# Editing a minibinder against an actinomycete carrier domain

The carrier domain-containing protein from Actinomycetes poses a problem of mixed chemistry. Its largely helical site sets greasy side chains beside positive and negative charges, so a binder must cover nonpolar surface without leaving buried polar groups unpartnered.

Target sequence: MSGPRDDATPPPEPGVAVTEACVRREDLLDTEYEPPDSELEARIAGVEAAVLGIDRVSRTDSFFELGGTSLHAVRICARIERTLGYRALPMWLIECDVLQAFAARIASEGMGVDG

Starting binder, 94 residues: NGSIIQINRIDKKRFDELLEEYGEEMGNFLAIGYNLIEELPGLERFEVEQKSPKTILVRLIVDAKVEPEIIEDMRIMFRRTAEYYGKKFEVEVV

Predicted structure:
């Protein structure tokens, strides 16, 4: 059991001078970074990065390999709804744990028709 | 008319059995609750009751130290999950 502490949990508080760095993706994964391929992917990646406390998320990154937990998934999805206006469920992130796949799931469920 | 499922410290074998017994809808709630019990300091108890075919009650017993924003995020996501499956969602926080 890993206990309540999560190494990927974001540390910074709003309104504090920037004196801390987020954890760098390359310290967690050795795969090549691939930037988000759409505005939706980029916005979701930003929310994931902020909640996980890392500097960036590759479109090919697994949420779980980045250290994502169920609590992170709850918080990410709540923030996606609050800030982006899309419906997102934690189980979608668990089922579609790669950023590209998660974004596609949100688009198909929350943005209307995939045409 | 309803059943109460209390999730505190359920070992993995028992949890897997619960997932097999319940469909995707209840399984989703059970999986989230199981993980949150271990992940969130101060979440003391998580209960799910299907009070009727359309109504699910989720009861969260939390320590005062849990940040209110985390509680609100949980409340919203359980509500959205229930709504996705066509259920009315009620939450009680203690």
């Amino acid at each position: 059991m890993s206990g309540p502490r999560d190494d990927a949990t974001p540390p910074p508080e709003p309104g504090v001078a920037v004196t801390e760095a987020c954890v760098r993706r390359e310290d967690l994964l050795d795969t090549e970074y691939e930037p988000p391929d759409s505005e939706l992917e980029a916005r979701i990646a930003g929310v994931e990065a902020a909640v996980l406390g890392i500097d960036r998320v590759s479109r090919t990154d697994s949420f779980f390999e980045l250290g994502g937990t169920s609590l992170h998934a709850v918080r990410i999805c709540a923030r996606i709804e609050r800030t982006l206006g899309y419906r997102a469920l934690p189980m979608w992130l668990i089922e579609c744990d790669v950023l590209q796949a998660f974004a596609a799931r949100i688009a198909s469920e929350g943005m209307g028709v995939d045409g | 008319n309803g059943s109460i499922i209390q999730i505190n410290r359920i070992d993995k074998k028992r949890f897997d059995e619960l997932l097999e017994e319940y469909g995707e809808e209840m399984g989703n709630f059970l999986a989230i609750g199981y993980n949150l019990i271990e992940e969130l300091p101060g979440l003391e108890r998580f209960e799910v009751e299907q009070k009727s075919p359309k109504t699910i009650l989720v009861r969260l017993i939390v320590d005062a130290k849990v940040e209110p924003e985390i509680i609100e995020d949980m409340r919203i996501m359980f509500r959205r999950t229930a709504e996705y499956y066509g259920k009315k969602f009620e939450v009680e926080v203690v």

All structures here are predicted, and every verdict on binding is computed from them rather than measured.

The binder meets the site with helices 2 and 3. Each candidate is built from and compared with the reference, the best design so far. Residues belong to the binder unless marked as the target's.

## Candidate 1: I32Y, E69L

What do an aromatic ring on helix 2 and a leucine on helix 3 do?

Result: The pair is predicted to impair binding. Y32 keeps the contact with target M91 and adds target P90, while L40 reaches target L71. However, L69 cannot form the old salt bridge to target R75 and only grazes target R82. The lost charge pair may outweigh the extra packing.

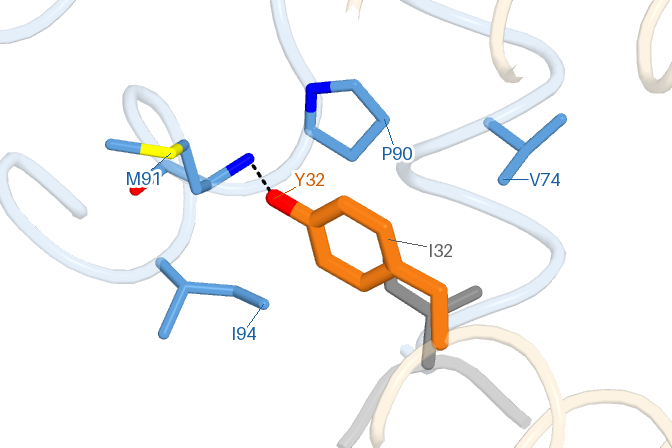
I32Y beside target P90 and M91, with the old side chain gray, the new one orange and target residues blue. In every panel, a dashed line is a polar contact in that particular model; the description keeps to bonds found in a majority of the models.

## Candidate 2: A31I, K65P, E72D

How does a larger side chain fare alongside a loop proline and a shorter acid?

Result: A large loss is predicted. I31 gains packing on target M91, and I70 on target L71. Positions 65 and 72 make no lasting target contact before or after, so the contacts leave the loss unexplained.

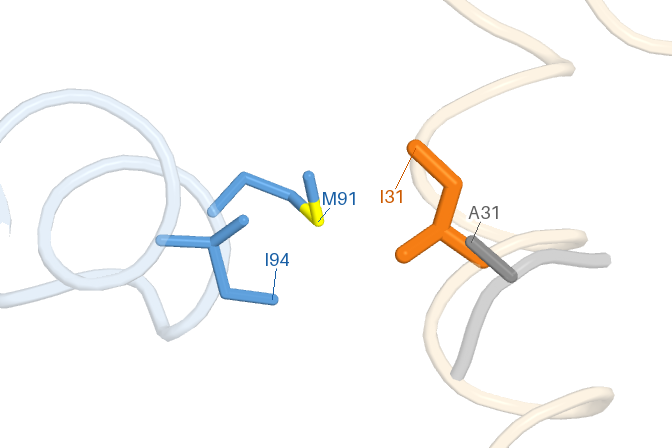
A31I near target M91 and I94.

## Candidate 3: E39D, E67D, R80W

What if two acids shorten and an arginine becomes tryptophan?

Result: This is expected to be a much weaker binder. D39 keeps its hydrogen bonds to the backbone of target S70 and L71 but leaves target T69, and N35 loses its hydrogen bond to target S70. W80 spreads over target E81, R87, A88 and L89, giving up the salt bridge to the first. Position 67 stays unengaged. Broader packing may not repay the lost polar pairings.

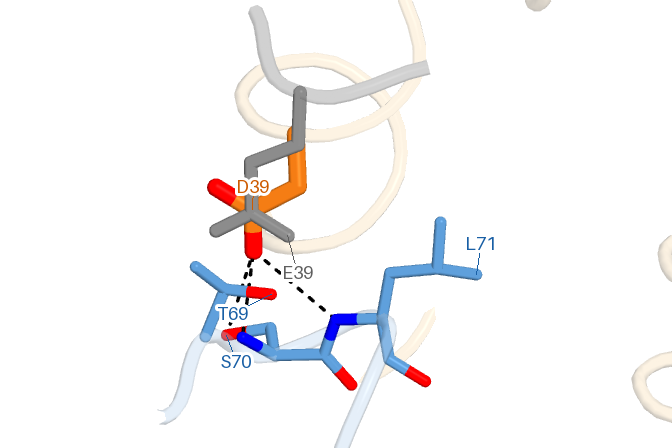
E39D beside target T69, S70 and L71.

## Candidate 4: I76V, Y84S

What follows from trimming two side chains on helix 3?

Result: These edits are expected to hurt. Y84 lies against target L89 and W92 and hydrogen-bonds to target E109, whereas S84 merely brushes target L89. Position 76 has only a faint contact to lose, so the missing ring is the likelier cause.

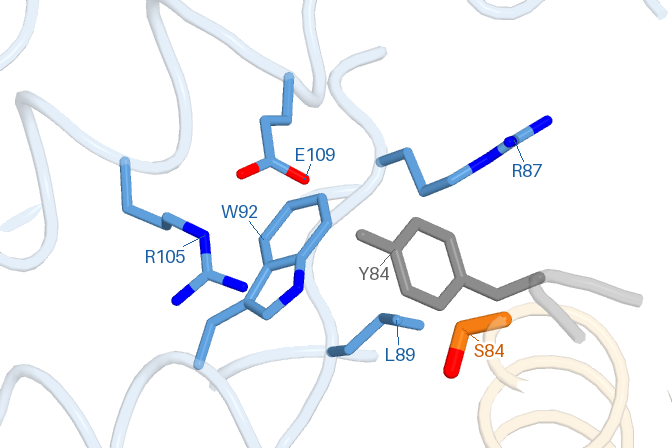
Y84S near target L89, W92 and E109.

## Candidate 5: E39K, M77I

How do a charge reversal and a branched side chain fare?

Result: They are predicted to impair binding severely. The pose shifts, although I77 retains methionine's contacts with target V74, C77, A78 and P90. K39 loses the hydrogen bonds to the backbone of target S70 and L71, and N35 also loses its bond. Lysine cannot accept hydrogen bonds from backbone NH groups, which may explain the damage.

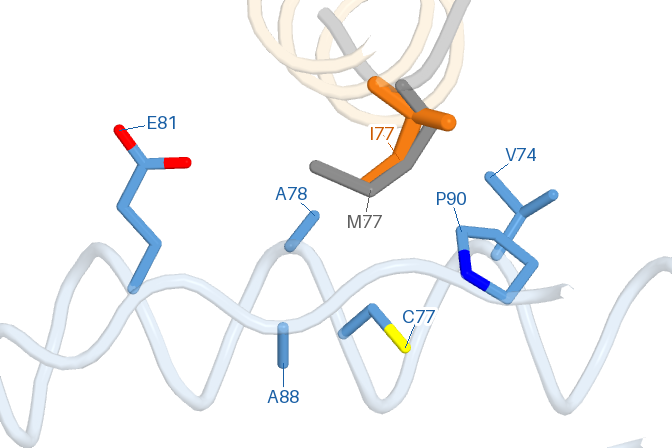
M77I among target V74, C77, A78 and P90.

## Candidate 6: D73V, M77F, R80K

What happens when three positions along helix 3 change together?

Result: The predicted loss is large, and no reliable pose emerges. In the reference, D73 pairs with target R75 and R82, M77 sits among nonpolar residues, and R80 pairs with target E81. Valine removes a charge and phenylalanine adds rigid bulk, but their effects cannot be separated.

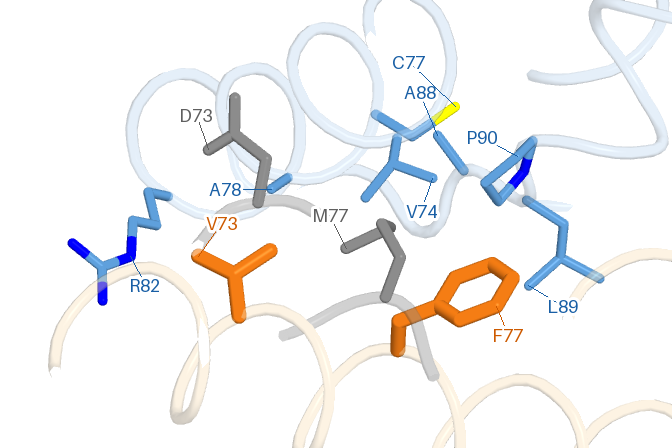
M77F and D73V near target V74, A78, R82 and P90.

## Candidate 7: N28D, A31I, I76L

What does a new acid do together with two aliphatic edits?

Result: The set is predicted to improve binding and becomes the reference. D28 keeps asparagine's contact with target M91, and I31 adds another. L76 rests on target A78, whereas isoleucine only skimmed target E81. Better nonpolar coverage is a plausible reason. A31I also appears in candidate 2, which points toward K65P or E72D for that loss.

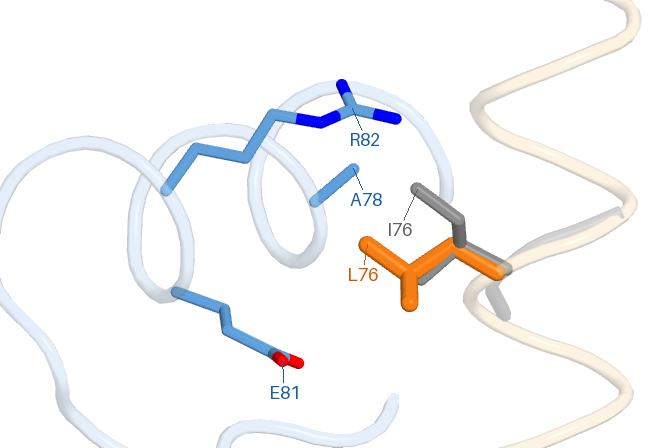
I76L beside target A78, E81 and R82.

## Candidate 8: I7L, V62F

What comes of hydrophobic edits in a loop and in strand 2?

Result: A stronger binder is expected, and both edits carry forward. Neither position holds a target contact before or after. Internal packing may change, but the interface offers no explanation.

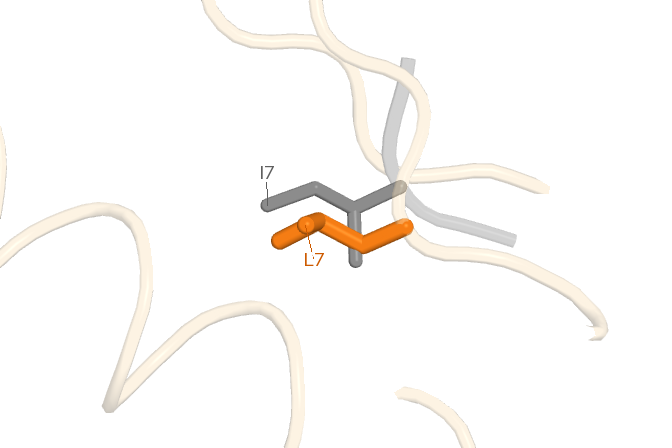
I7L, with no target residue close enough to draw.

## Candidate 9: D73Y, R80Y

How do two tyrosines fare in place of charges on helix 3?

Result: They are expected to hurt badly. The model finds no dependable arrangement for the complex. Neutral rings cannot reproduce the salt bridges to target R75, R82 and E81, a likely cause.

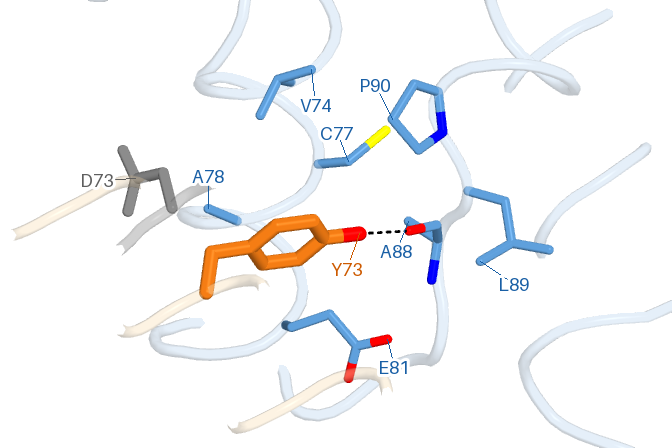
D73Y near target V74, A78 and E81.

## Candidate 10: E39S, I70Q, R80Q

What if three positions become polar but uncharged?

Result: Again a large loss is predicted, with no trustworthy pose. Serine is probably too short for E39's bonds to the target backbone, Q70 replaces a nonpolar contact with target R75, and Q80 lacks the charge to pair with target E81. Any of these could contribute.

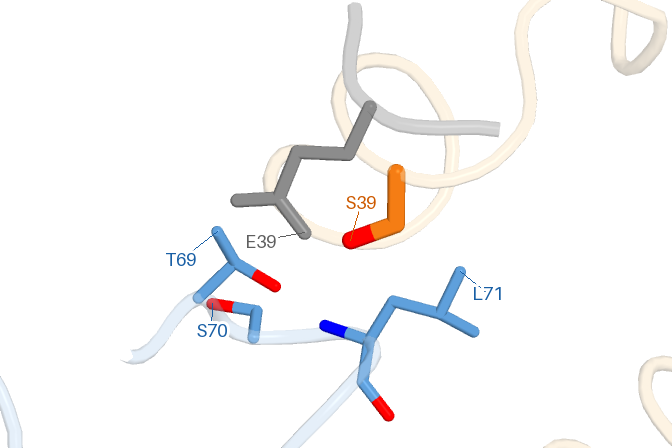
E39S beside target T69, S70 and L71, with the candidate laid onto the earlier pose.

## Candidate 11: E69M, R80I, Y84L

What does a more hydrophobic helix 3 do?

Result: It is expected to give a far weaker binder. Salt bridges to target R75 and E81 disappear, as does the hydrogen bond to target E109. I80 gains contacts with target R87 and L89, but M69 and L84 hardly reach the target. Greasy side chains seem poor substitutes for these polar partners.

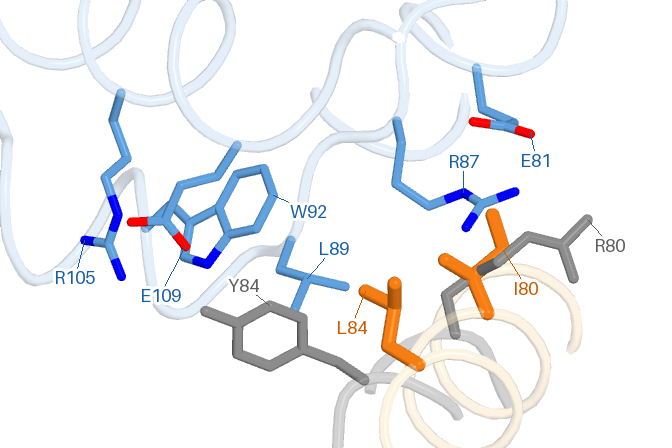
Y84L and R80I near target E81, L89, W92 and E109.

## Candidate 12: D11S, R45N, Q50E

What follows from polar edits in a loop and in strand 1?

Result: A gain is predicted, and all three edits join the reference. None contacts the target steadily. Elsewhere, E67 forms a salt bridge with target R75, while D28 comes near the like-charged target E95. The new bridge may contribute, but its link to these edits is unclear.

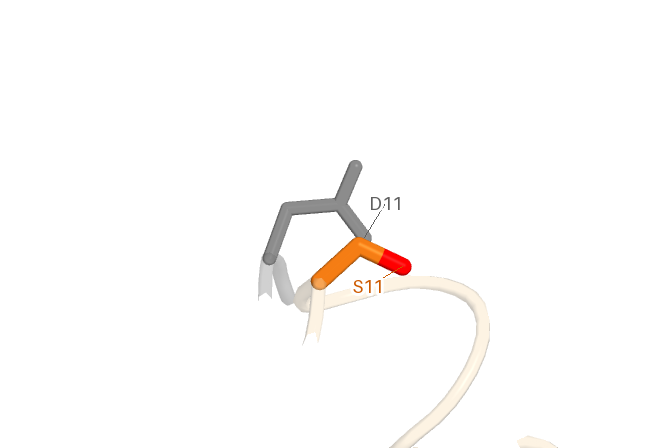
D11S, with no target residue close enough to draw.

## Candidate 13: I32T, I70S, L76F

How do two hydroxyl groups and a phenylalanine fare?

Result: They are predicted to impair binding sharply. F76 keeps leucine's contacts with target A78, E81 and R82. T32 loses its packing on target P90 and M91, and S70 scarcely meets target R75, whose bridges to E67 and E69 vanish. I70 may help position that arginine.

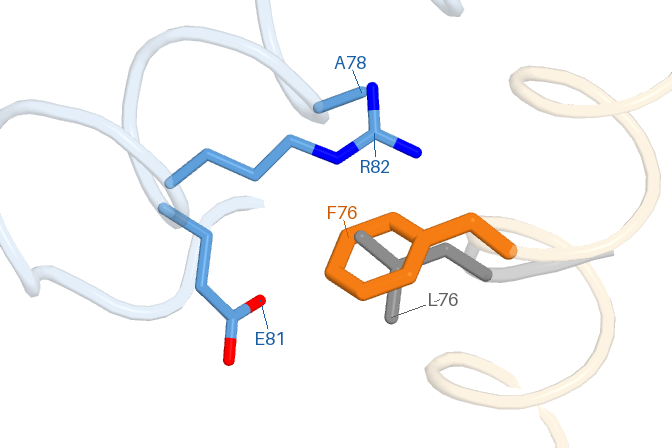
L76F beside target A78, E81 and R82.

## Candidate 14: L36H, E69D

What do a histidine on helix 2 and a shorter acid on helix 3 do?

Result: The pair is expected to hurt greatly. H36 touches target S70 and V74 as well as leucine's partner, target L71. D69 retains the bridge to target R75, but E67 loses its own. A polar ring may suit this mostly greasy spot poorly, though neither edit is isolated.

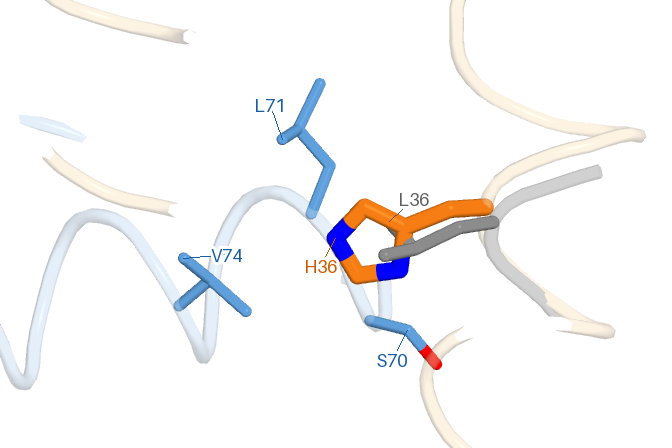
L36H among target S70, L71 and V74.

## Candidate 15: E69D, I70V, Y84E

What if two side chains shorten and a tyrosine becomes an acid?

Result: A weaker binder is expected. D69 and V70 still engage target R75, although E67 lets go. E84 gains a salt bridge to target R87 and keeps target L89, but abandons target W92 and E109. The new bridge may not make up for the ring.

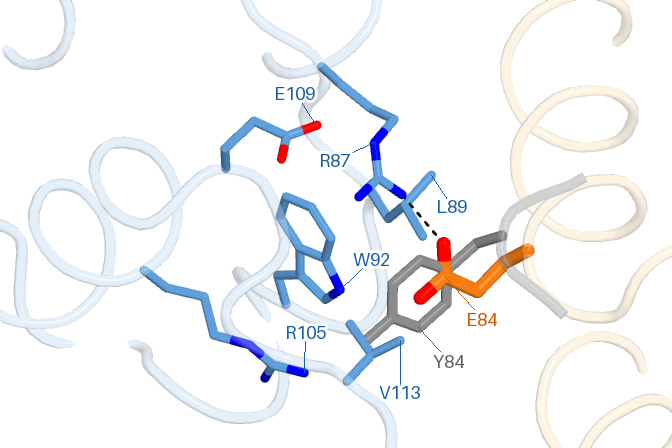
Y84E near target R87, L89, W92 and E109.

## Candidate 16: D28I, D73I

What happens when two aspartates become isoleucines?

Result: The prediction is a heavy loss, with no settled pose. I28 removes a possible repulsion from target E95, but I73 cannot pair with target R75 and R82. All three candidates lacking D73 end this way, which implicates it, although each carries other edits.

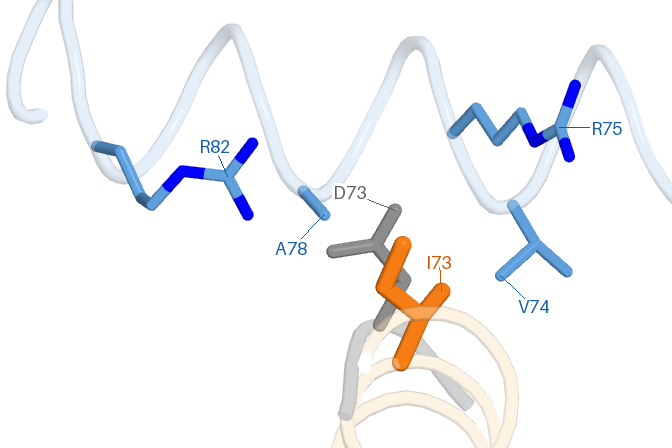
D73I near target R75, A78 and R82.

## Candidate 17: E39W, E69D, I70G

How does added bulk on helix 2 combine with less on helix 3?

Result: The combination is predicted to impair binding greatly. W39 packs against target F64, S70 and I94 without glutamate's backbone hydrogen bonds. Positions 69 and 70 leave target R75, while D28 and I31 leave target M91. Losing anchors on both helices probably rearranges the interface.

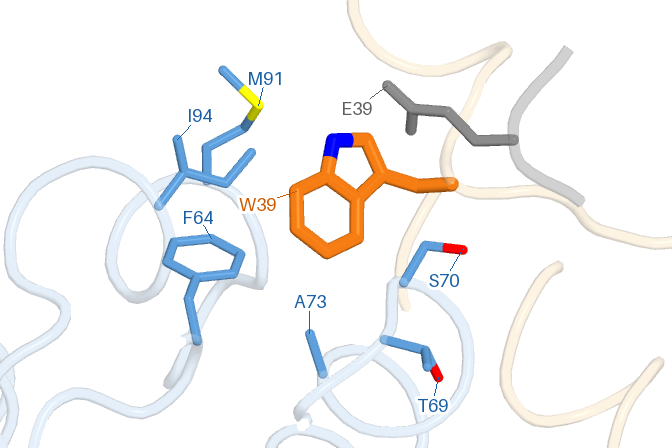
E39W near target F64, S70 and I94, with the old binder laid onto the new pose.

## Candidate 18: E44Y, E67D

What do a tyrosine in strand 1 and a shorter loop acid do?

Result: Predicted binding is essentially unchanged, and the reference stays. Position 44 remains unengaged. D67 loses the bridge to target R75, suggesting that this pairing is dispensable while E69 and D73 remain.

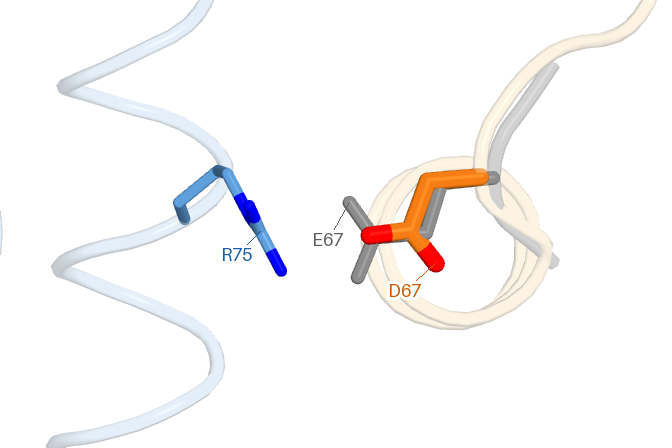
E67D near target R75.

## The final design

Candidate 12 is the best overall, carrying I7L, D11S, N28D, A31I, R45N, Q50E, V62F and I76L. It is expected to be a much stronger binder than the start, and its interface is modelled with confidence.

Final sequence: NGSIIQLNRISKKRFDELLEEYGEEMGDFLIIGYNLIEELPGLENFEVEEKSPKTILVRLIFDAKVEPEIIEDMRLMFRRTAEYYGKKFEVEVV

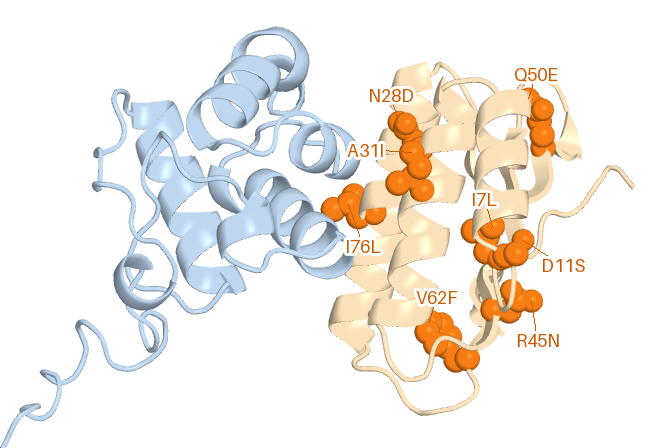
The final complex, with the target pale blue, the binder pale orange and side chains that differ from the start as orange spheres.

## What this target wants

The predictions favor charges matched to the target's: D73 between target R75 and R82, a second acid at 69, and R80 facing target E81. They also favor E39, accepting hydrogen bonds from the backbone of target S70 and L71, and Y84, whose ring lies on target L89 and W92 while its hydroxyl reaches target E109.

Between these anchors, the favored side chains are aliphatic: I31 and I32 on target M91, L36 on target L71, I70 along target R75, and L76 and M77 around target A78.

The predictions argue against trading polar anchors for greasy bulk, shrinking Y84, or making the packing positions polar. Because every candidate combines edits, these preferences remain inferences about individual positions.